# Fitting a nanobody to a polyketide cyclase family protein

How can a binder cover exposed aromatic and aliphatic side chains while satisfying the polar and charged groups between them? That is the problem posed by this mostly β-strand surface on a polyketide cyclase/dehydrase and lipid transport protein from Actinomycetota. All structures and binding effects here are computed, and experiments might tell a different story.

Target sequence, possibly a single domain: MSTIQVADQTFVAAQPVRVGAAVAAPNRWRQWWPDLSLEVREDRAEQGIRWAVSGALTGTMEVWLEPALDGVILHYFLHAEPTGAFDSRKVLELNRIRRVAGKKMSFEIKGELEAGRKPGEPVG

Starting nanobody: QVQLVESGGGLVQAGGSLRLSCGASGTIVSIYNMGWYRQASGKQRELVASILINGETIYADSVKGRFTISRDNAKNTVYLQMNSLKPEDTAVYYCKALRRTSGGIEEYWGQGTQVTVSS

Predicted starting complex, target first:
Amino acid sequence: MSTIQVADQTFVAAQPVRVGAAVAAPNRWRQWWPDLSLEVREDRAEQGIRWAVSGALTGTMEVWLEPALDGVILHYFLHAEPTGAFDSRKVLELNRIRRVAGKKMSFEIKGELEAGRKPGEPVG
Amino acid sequence: QVQLVESGGGLVQAGGSLRLSCGASGTIVSIYNMGWYRQASGKQRELVASILINGETIYADSVKGRFTISRDNAKNTVYLQMNSLKPEDTAVYYCKALRRTSGGIEEYWGQGTQVTVSS
């Protein structure tokens, strides 16, 4: 079991290909995870993306896009260890910080891709 | 290993109600997400309702206001209360569970329970 274990879900009412493209844009990763270096392990396009993580953490990170209804359930996973020494008394807080960062990424994508959608309009 | 067993299906007249249950066996397993799907004859399987890890529920538009998903984490059981049933709800209803492992996400499906709504 990793010291950092994040699993989260966010529904995004947008086509999988658009959500996948938004997550996979490398210029966005520094904004979401400024202390991490990400190496793409597998780009699955509309199904998501997997990274190897280095920097402040060492491990793996993944977005999996599960088609559902008129959009996707965006699954976010992070399994990692703090790089170097860390205060083991703060494990819960470290996990909370990473869960919040992942949720911010998910809500940013959700807000962008759902913007301008009218009631009853097909997912765009 | 996770095994999912659905129950509660059957024949009901339009306007009636049914309550589906899906129990997961394998008490050493952490199920992180459960939901209900259905497949009518000749159609693709579609999501009916899901309860997300944060407790948020999502519903297909065709069932909103009539169906309610709920979960009992202590029993690893998910329920689907189906009210005001219509002939269009006739389908095999499947339970799905997602399990998080070190190797990723594993999907598990039940064998299904038939719901038939007569006019």

Numbering is sequential along each chain, with no antibody scheme applied. Every substitution is in the binder and is made on the current lead, the best design so far, beginning with the starting nanobody.

## Design 1

Problem: What follows from Y32L and N33E in CDR1?

Solution: Predicted affinity falls sharply, and no reliable pose emerges. In the current lead, binder Y32 lies against target Q9, H75 and F77 and hydrogen-bonds to H75, while binder N33 touches Q9. Losing the ring or adding a charge could each be responsible.

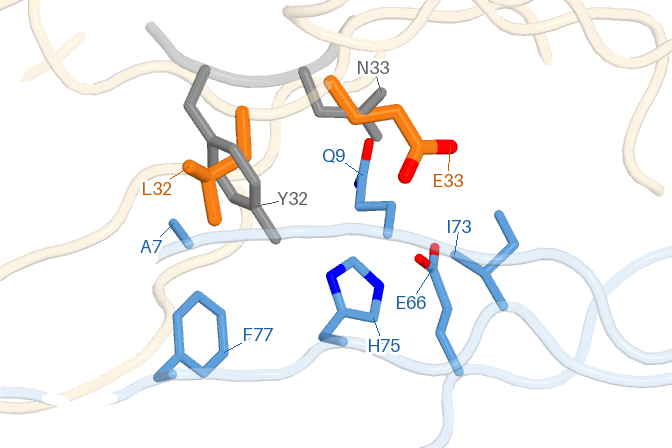
Y32L and N33E, laid onto the earlier pose near target Q9, H75 and F77, with old side chains gray, new ones orange and target residues blue. Each close-up shows one of several predicted models, with close polar atoms joined by dashes; some don't hold up in repeat predictions, and the text doesn't count them.

## Design 2

Problem: What does Y59S do in CDR2?

Solution: Predicted affinity rises, making this the current lead. Tyrosine and serine both merely graze target L69, so the contacts do not explain the gain.

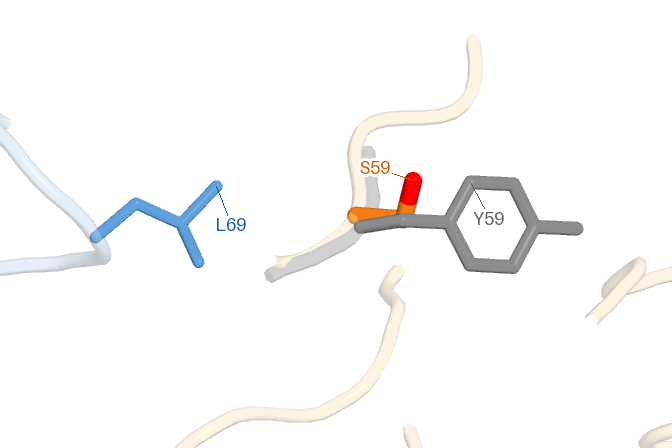
Y59S beside target L69.

## Design 3

Problem: How do Y32W in CDR1 and I58T in CDR2 fare?

Solution: The pair brings a large fall in predicted affinity, with no dependable pose. Tryptophan enlarges the ring that met target H75 and F77. Threonine puts a hydroxyl where isoleucine met the nonpolar target residues F11, L69 and I73. Either change could spoil the fit.

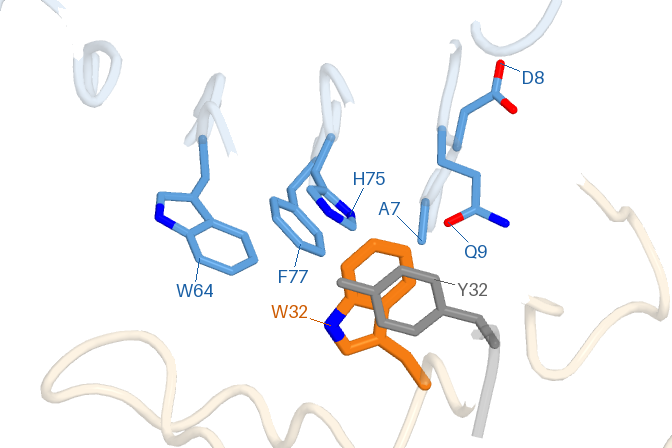
Y32W near target Q9, H75 and F77.

## Design 4

Problem: What happens with Y32G in CDR1 and I53M in CDR2?

Solution: Predicted affinity falls. Glycine only brushes target Q9, giving up tyrosine's contacts with H75 and F77. Binder M53 keeps the backbone hydrogen bond to Q9 and trades target D8 for A7. The vacated aromatic patch is a plausible cost, though neither substitution is tested alone.

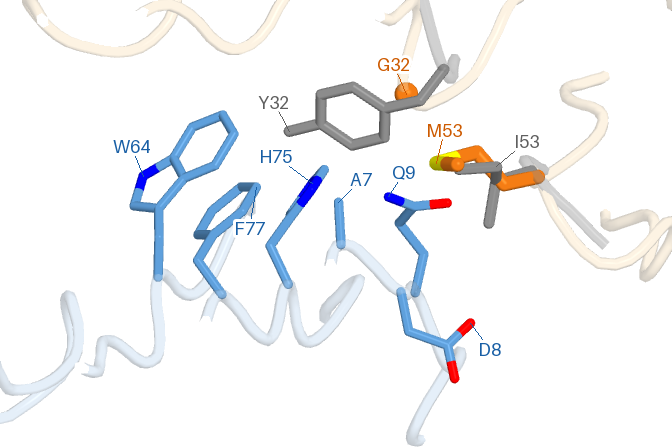
Y32G and I53M around target A7, D8, Q9, H75 and F77.

## Design 5

Problem: What comes of N33Y in CDR1 with L98F in CDR3?

Solution: The design falls in predicted affinity. Binder F98 reaches beyond target W64 to H75 and F77, but Y33 loses its hold on Q9. Binder Y32 shifts toward target A7 and away from Q9 and H75, perhaps crowded out. New framework contacts with target E66 and A68 apparently cannot compensate.

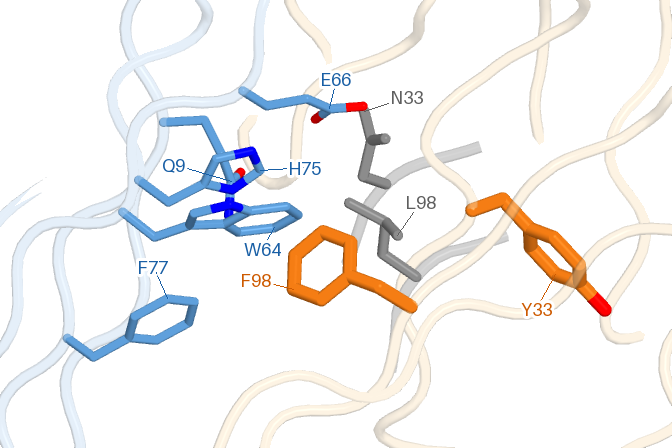
N33Y and L98F near target Q9, W64, H75 and F77.

## Design 6

Problem: How do N54Q in CDR2 and G103Y in CDR3 change things?

Solution: Predicted affinity rises, and both are carried forward. Asparagine only skimmed target K103, whereas the longer glutamine hydrogen-bonds to target D8. Binder I53 also picks up target A7. Binder Y103, like the glycine, makes no lasting contact here, but its share of the gain cannot be separated.

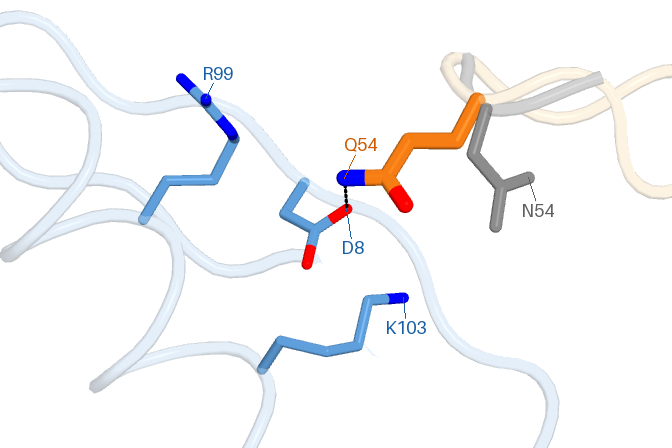
N54Q among target D8, R99 and K103.

## Design 7

Problem: What is the effect of R100Y in CDR3?

Solution: Predicted affinity falls steeply, leaving the pose uncertain. The arginine rested against target F77, which binder Y32 also touches. A second rigid ring may compete for that space.

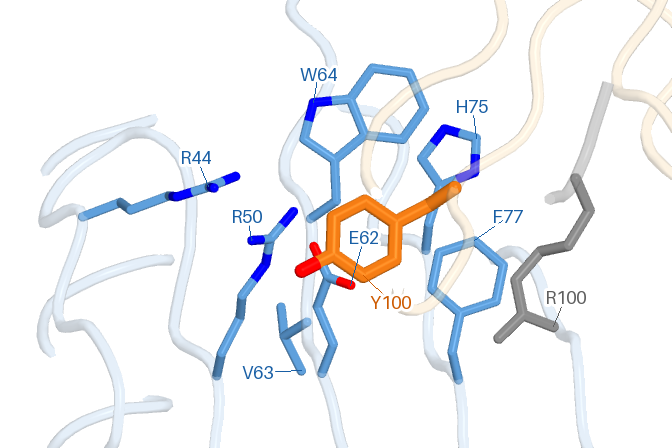
R100Y, laid onto the earlier pose near target E62, W64, H75 and F77.

## Design 8

Problem: What results from Y32M in CDR1 with I58Y in CDR2?

Solution: There is a large fall in predicted affinity and no trustworthy pose. Methionine cannot reproduce tyrosine's hydrogen bond to target H75, and binder Y58 brings a bulky ring to where isoleucine met target F11, L69 and I73. This design alone cannot divide the blame.

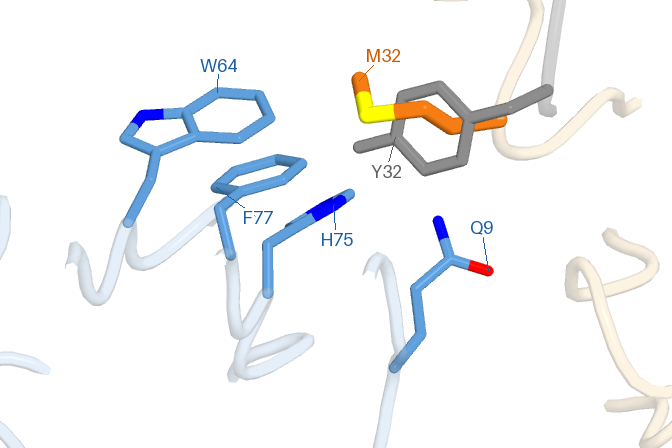
Y32M near target Q9, H75 and F77.

## Design 9

Problem: What does I58F do in CDR2?

Solution: Predicted affinity falls heavily, again without a convincing pose. Phenylalanine is hydrophobic too, so the patch formed by target F11, L69 and I73 probably selects for isoleucine's compact, branched shape. Position 58 might therefore account for designs 3 and 8 as well.

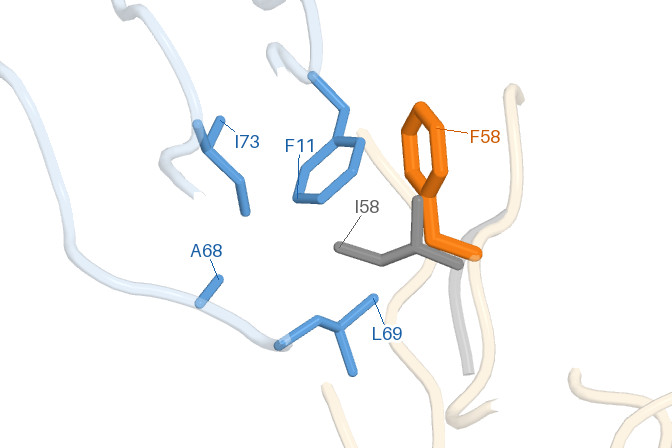
I58F beside target F11, L69 and I73.

## Design 10

Problem: How do Q54D in CDR2 and I105R in CDR3 perform?

Solution: Together they cause a steep fall in predicted affinity. Binder D54 forms a salt bridge with target K103, but replaces the hydrogen bond to D8 with a close approach of like charges. Binder R105 keeps target W64 and loses F77, a nonpolar contact that likely suits isoleucine better. Binder Y32 also loses its hydrogen bond to target H75.

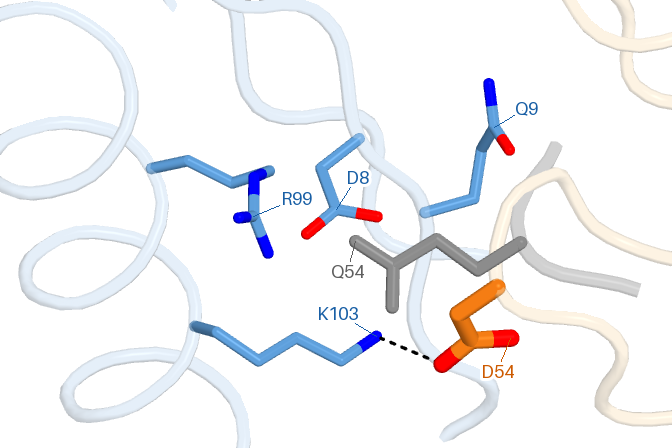
Q54D among target D8, R99 and K103.

## Design 11

Problem: What follows from S59Y in CDR2 and L98M in CDR3?

Solution: Predicted affinity falls a long way. Binder M98 adds target H75 to leucine's contact with W64, and binder E56 gains a hydrogen bond to the target F11 backbone, but binder I105 loses F77. The restored tyrosine still just grazes target L69. Undoing design 2 may contribute, as may disturbed CDR3 packing.

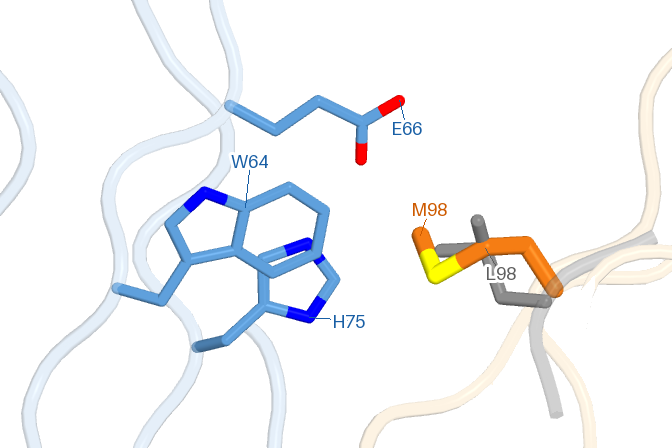
L98M near target W64, E66 and H75.

## Design 12

Problem: What happens when Q54D in CDR2 accompanies T101L in CDR3?

Solution: Predicted affinity rises, and this becomes the current lead. Binder D54 trades the hydrogen bond to target D8 for the salt bridge to K103, this time without the nearby like charge. Binder L101 lightly touches target H79, where threonine had no steady contact, and the neighboring S102 backbone hydrogen-bonds to H79. Aspartate is thus tolerated, which casts suspicion on I105R in design 10.

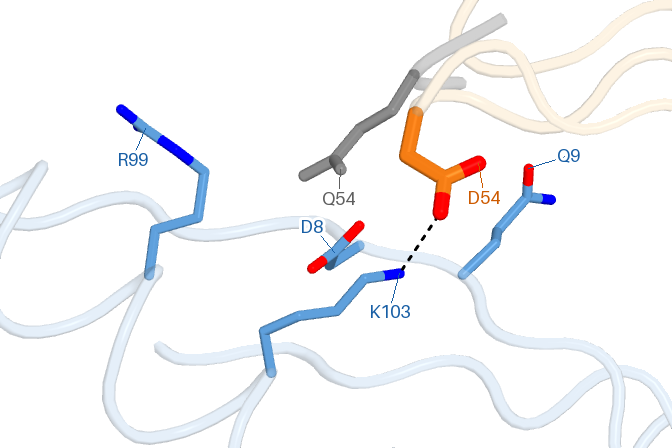
Q54D near target D8, Q9 and K103.

## Design 13

Problem: What comes of Y32M in CDR1 with D54Q in CDR2?

Solution: The pair raises predicted affinity and is kept. Methionine still covers target A7, Q9 and F77, but loses tyrosine's hydrogen bonds to H75 and the D8 backbone. Glutamine gives up the K103 salt bridge, and the S102 bond to target H79 disappears. Binder N33 gains a hydrogen bond to target E66, but the contacts do not clearly explain the rise. Tyrosine at 32 is evidently dispensable in this setting.

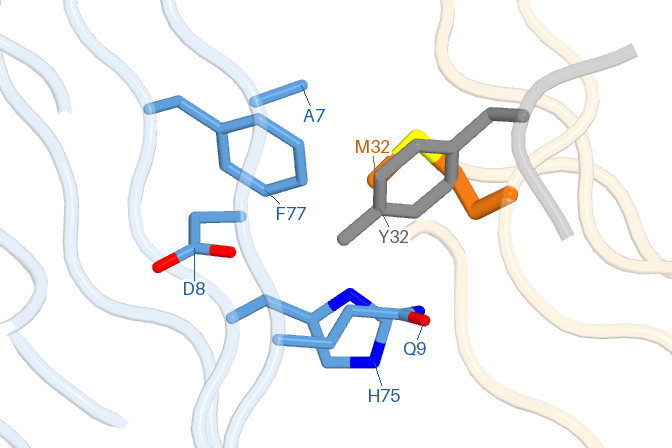
Y32M near target A7, Q9, H75 and F77.

## Design 14

Problem: How do I53L in CDR2 and L98T in CDR3 fare?

Solution: Predicted affinity holds roughly level, so the current lead stays. Binder L53 loses target D8 but retains the backbone hydrogen bond to Q9. Binder T98 exchanges packing against target W64 for a hydrogen bond to E66, while binder G104 and I105 pick up target E62 and H75, respectively. Gains and losses may cancel.

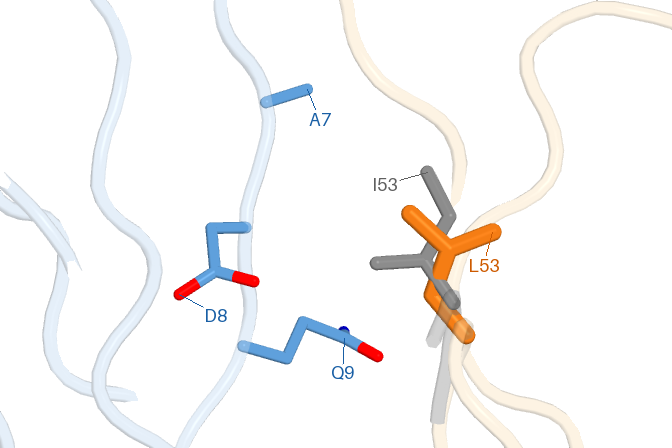
I53L beside target A7, D8 and Q9.

## Design 15

Problem: What is the effect of R100Y in CDR3 on the current lead?

Solution: Predicted affinity rises, and the substitution is kept. Arginine's salt bridge to target E62 goes, but the tyrosine lies against A7, H75 and F77 and hydrogen-bonds to Q9 and H75. Binder M32 withdraws from Q9 and F77, while the L101 and S102 backbones bond to target H79 and T60, respectively.

Y100 takes over much of Y32's former role, suggesting that the rings competed in design 7. T101L also separates the two backgrounds, so this remains an inference.

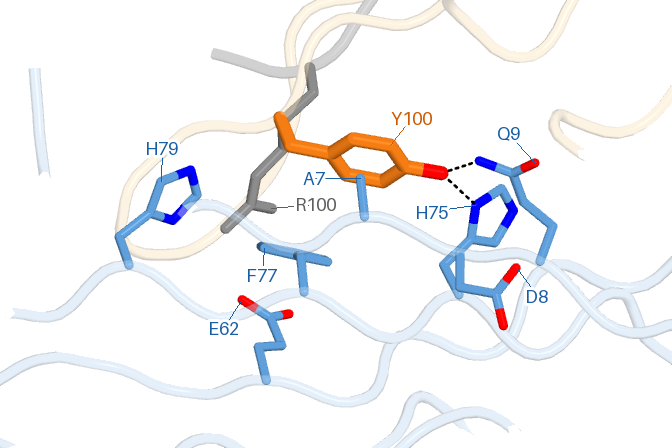
R100Y among target A7, Q9, E62, H75 and F77.

## What this target wants

Design 15 is the best overall, with a confidently modelled interface and predicted affinity far above the start. It carries Y32M, N54Q, Y59S, R100Y, T101L and G103Y.

Final sequence: QVQLVESGGGLVQAGGSLRLSCGASGTIVSIMNMGWYRQASGKQRELVASILIQGETISADSVKGRFTISRDNAKNTVYLQMNSLKPEDTAVYYCKALRYLSYGIEEYWGQGTQVTVSS

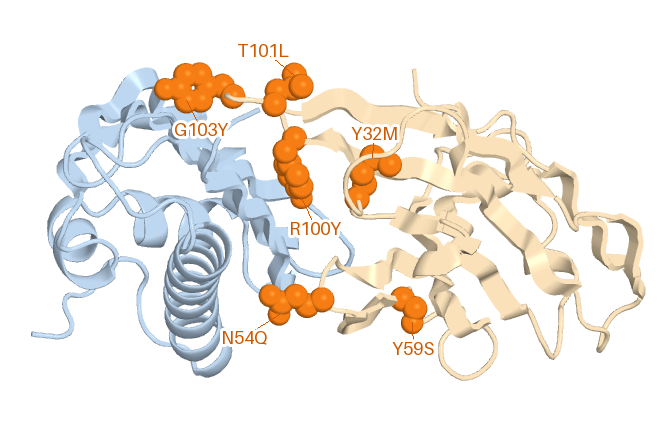
The final complex, with the target pale blue, the binder pale orange and side chains that differ from the start as orange spheres.

The predictions favor one tyrosine against target H75 and F77, packing with its ring and hydrogen-bonding with its hydroxyl. The best arrangement supplies it from binder position 100, with methionine at 32. They also favor isoleucine at binder 58 against target F11, L69 and I73, and serine at 59.

The best design keeps aliphatic L98 and I105 on target W64, a backbone hydrogen bond from I53 to target Q9, and Y37 and K96 paired with target E66. Binder 54 accepts glutamine facing target D8 or aspartate facing K103. CDR3 extends the interface through backbone bonds to target T60, E62 and H79, with binder Y103 now resting against target R41, R50, W51 and T60.

The predictions argue against a ring at binder 58 and against tyrosines at both 32 and 100. More tentatively, since these came in pairs, they discourage glycine at 32 without a replacement ring, larger side chains at 33 or 98, and arginine at 105.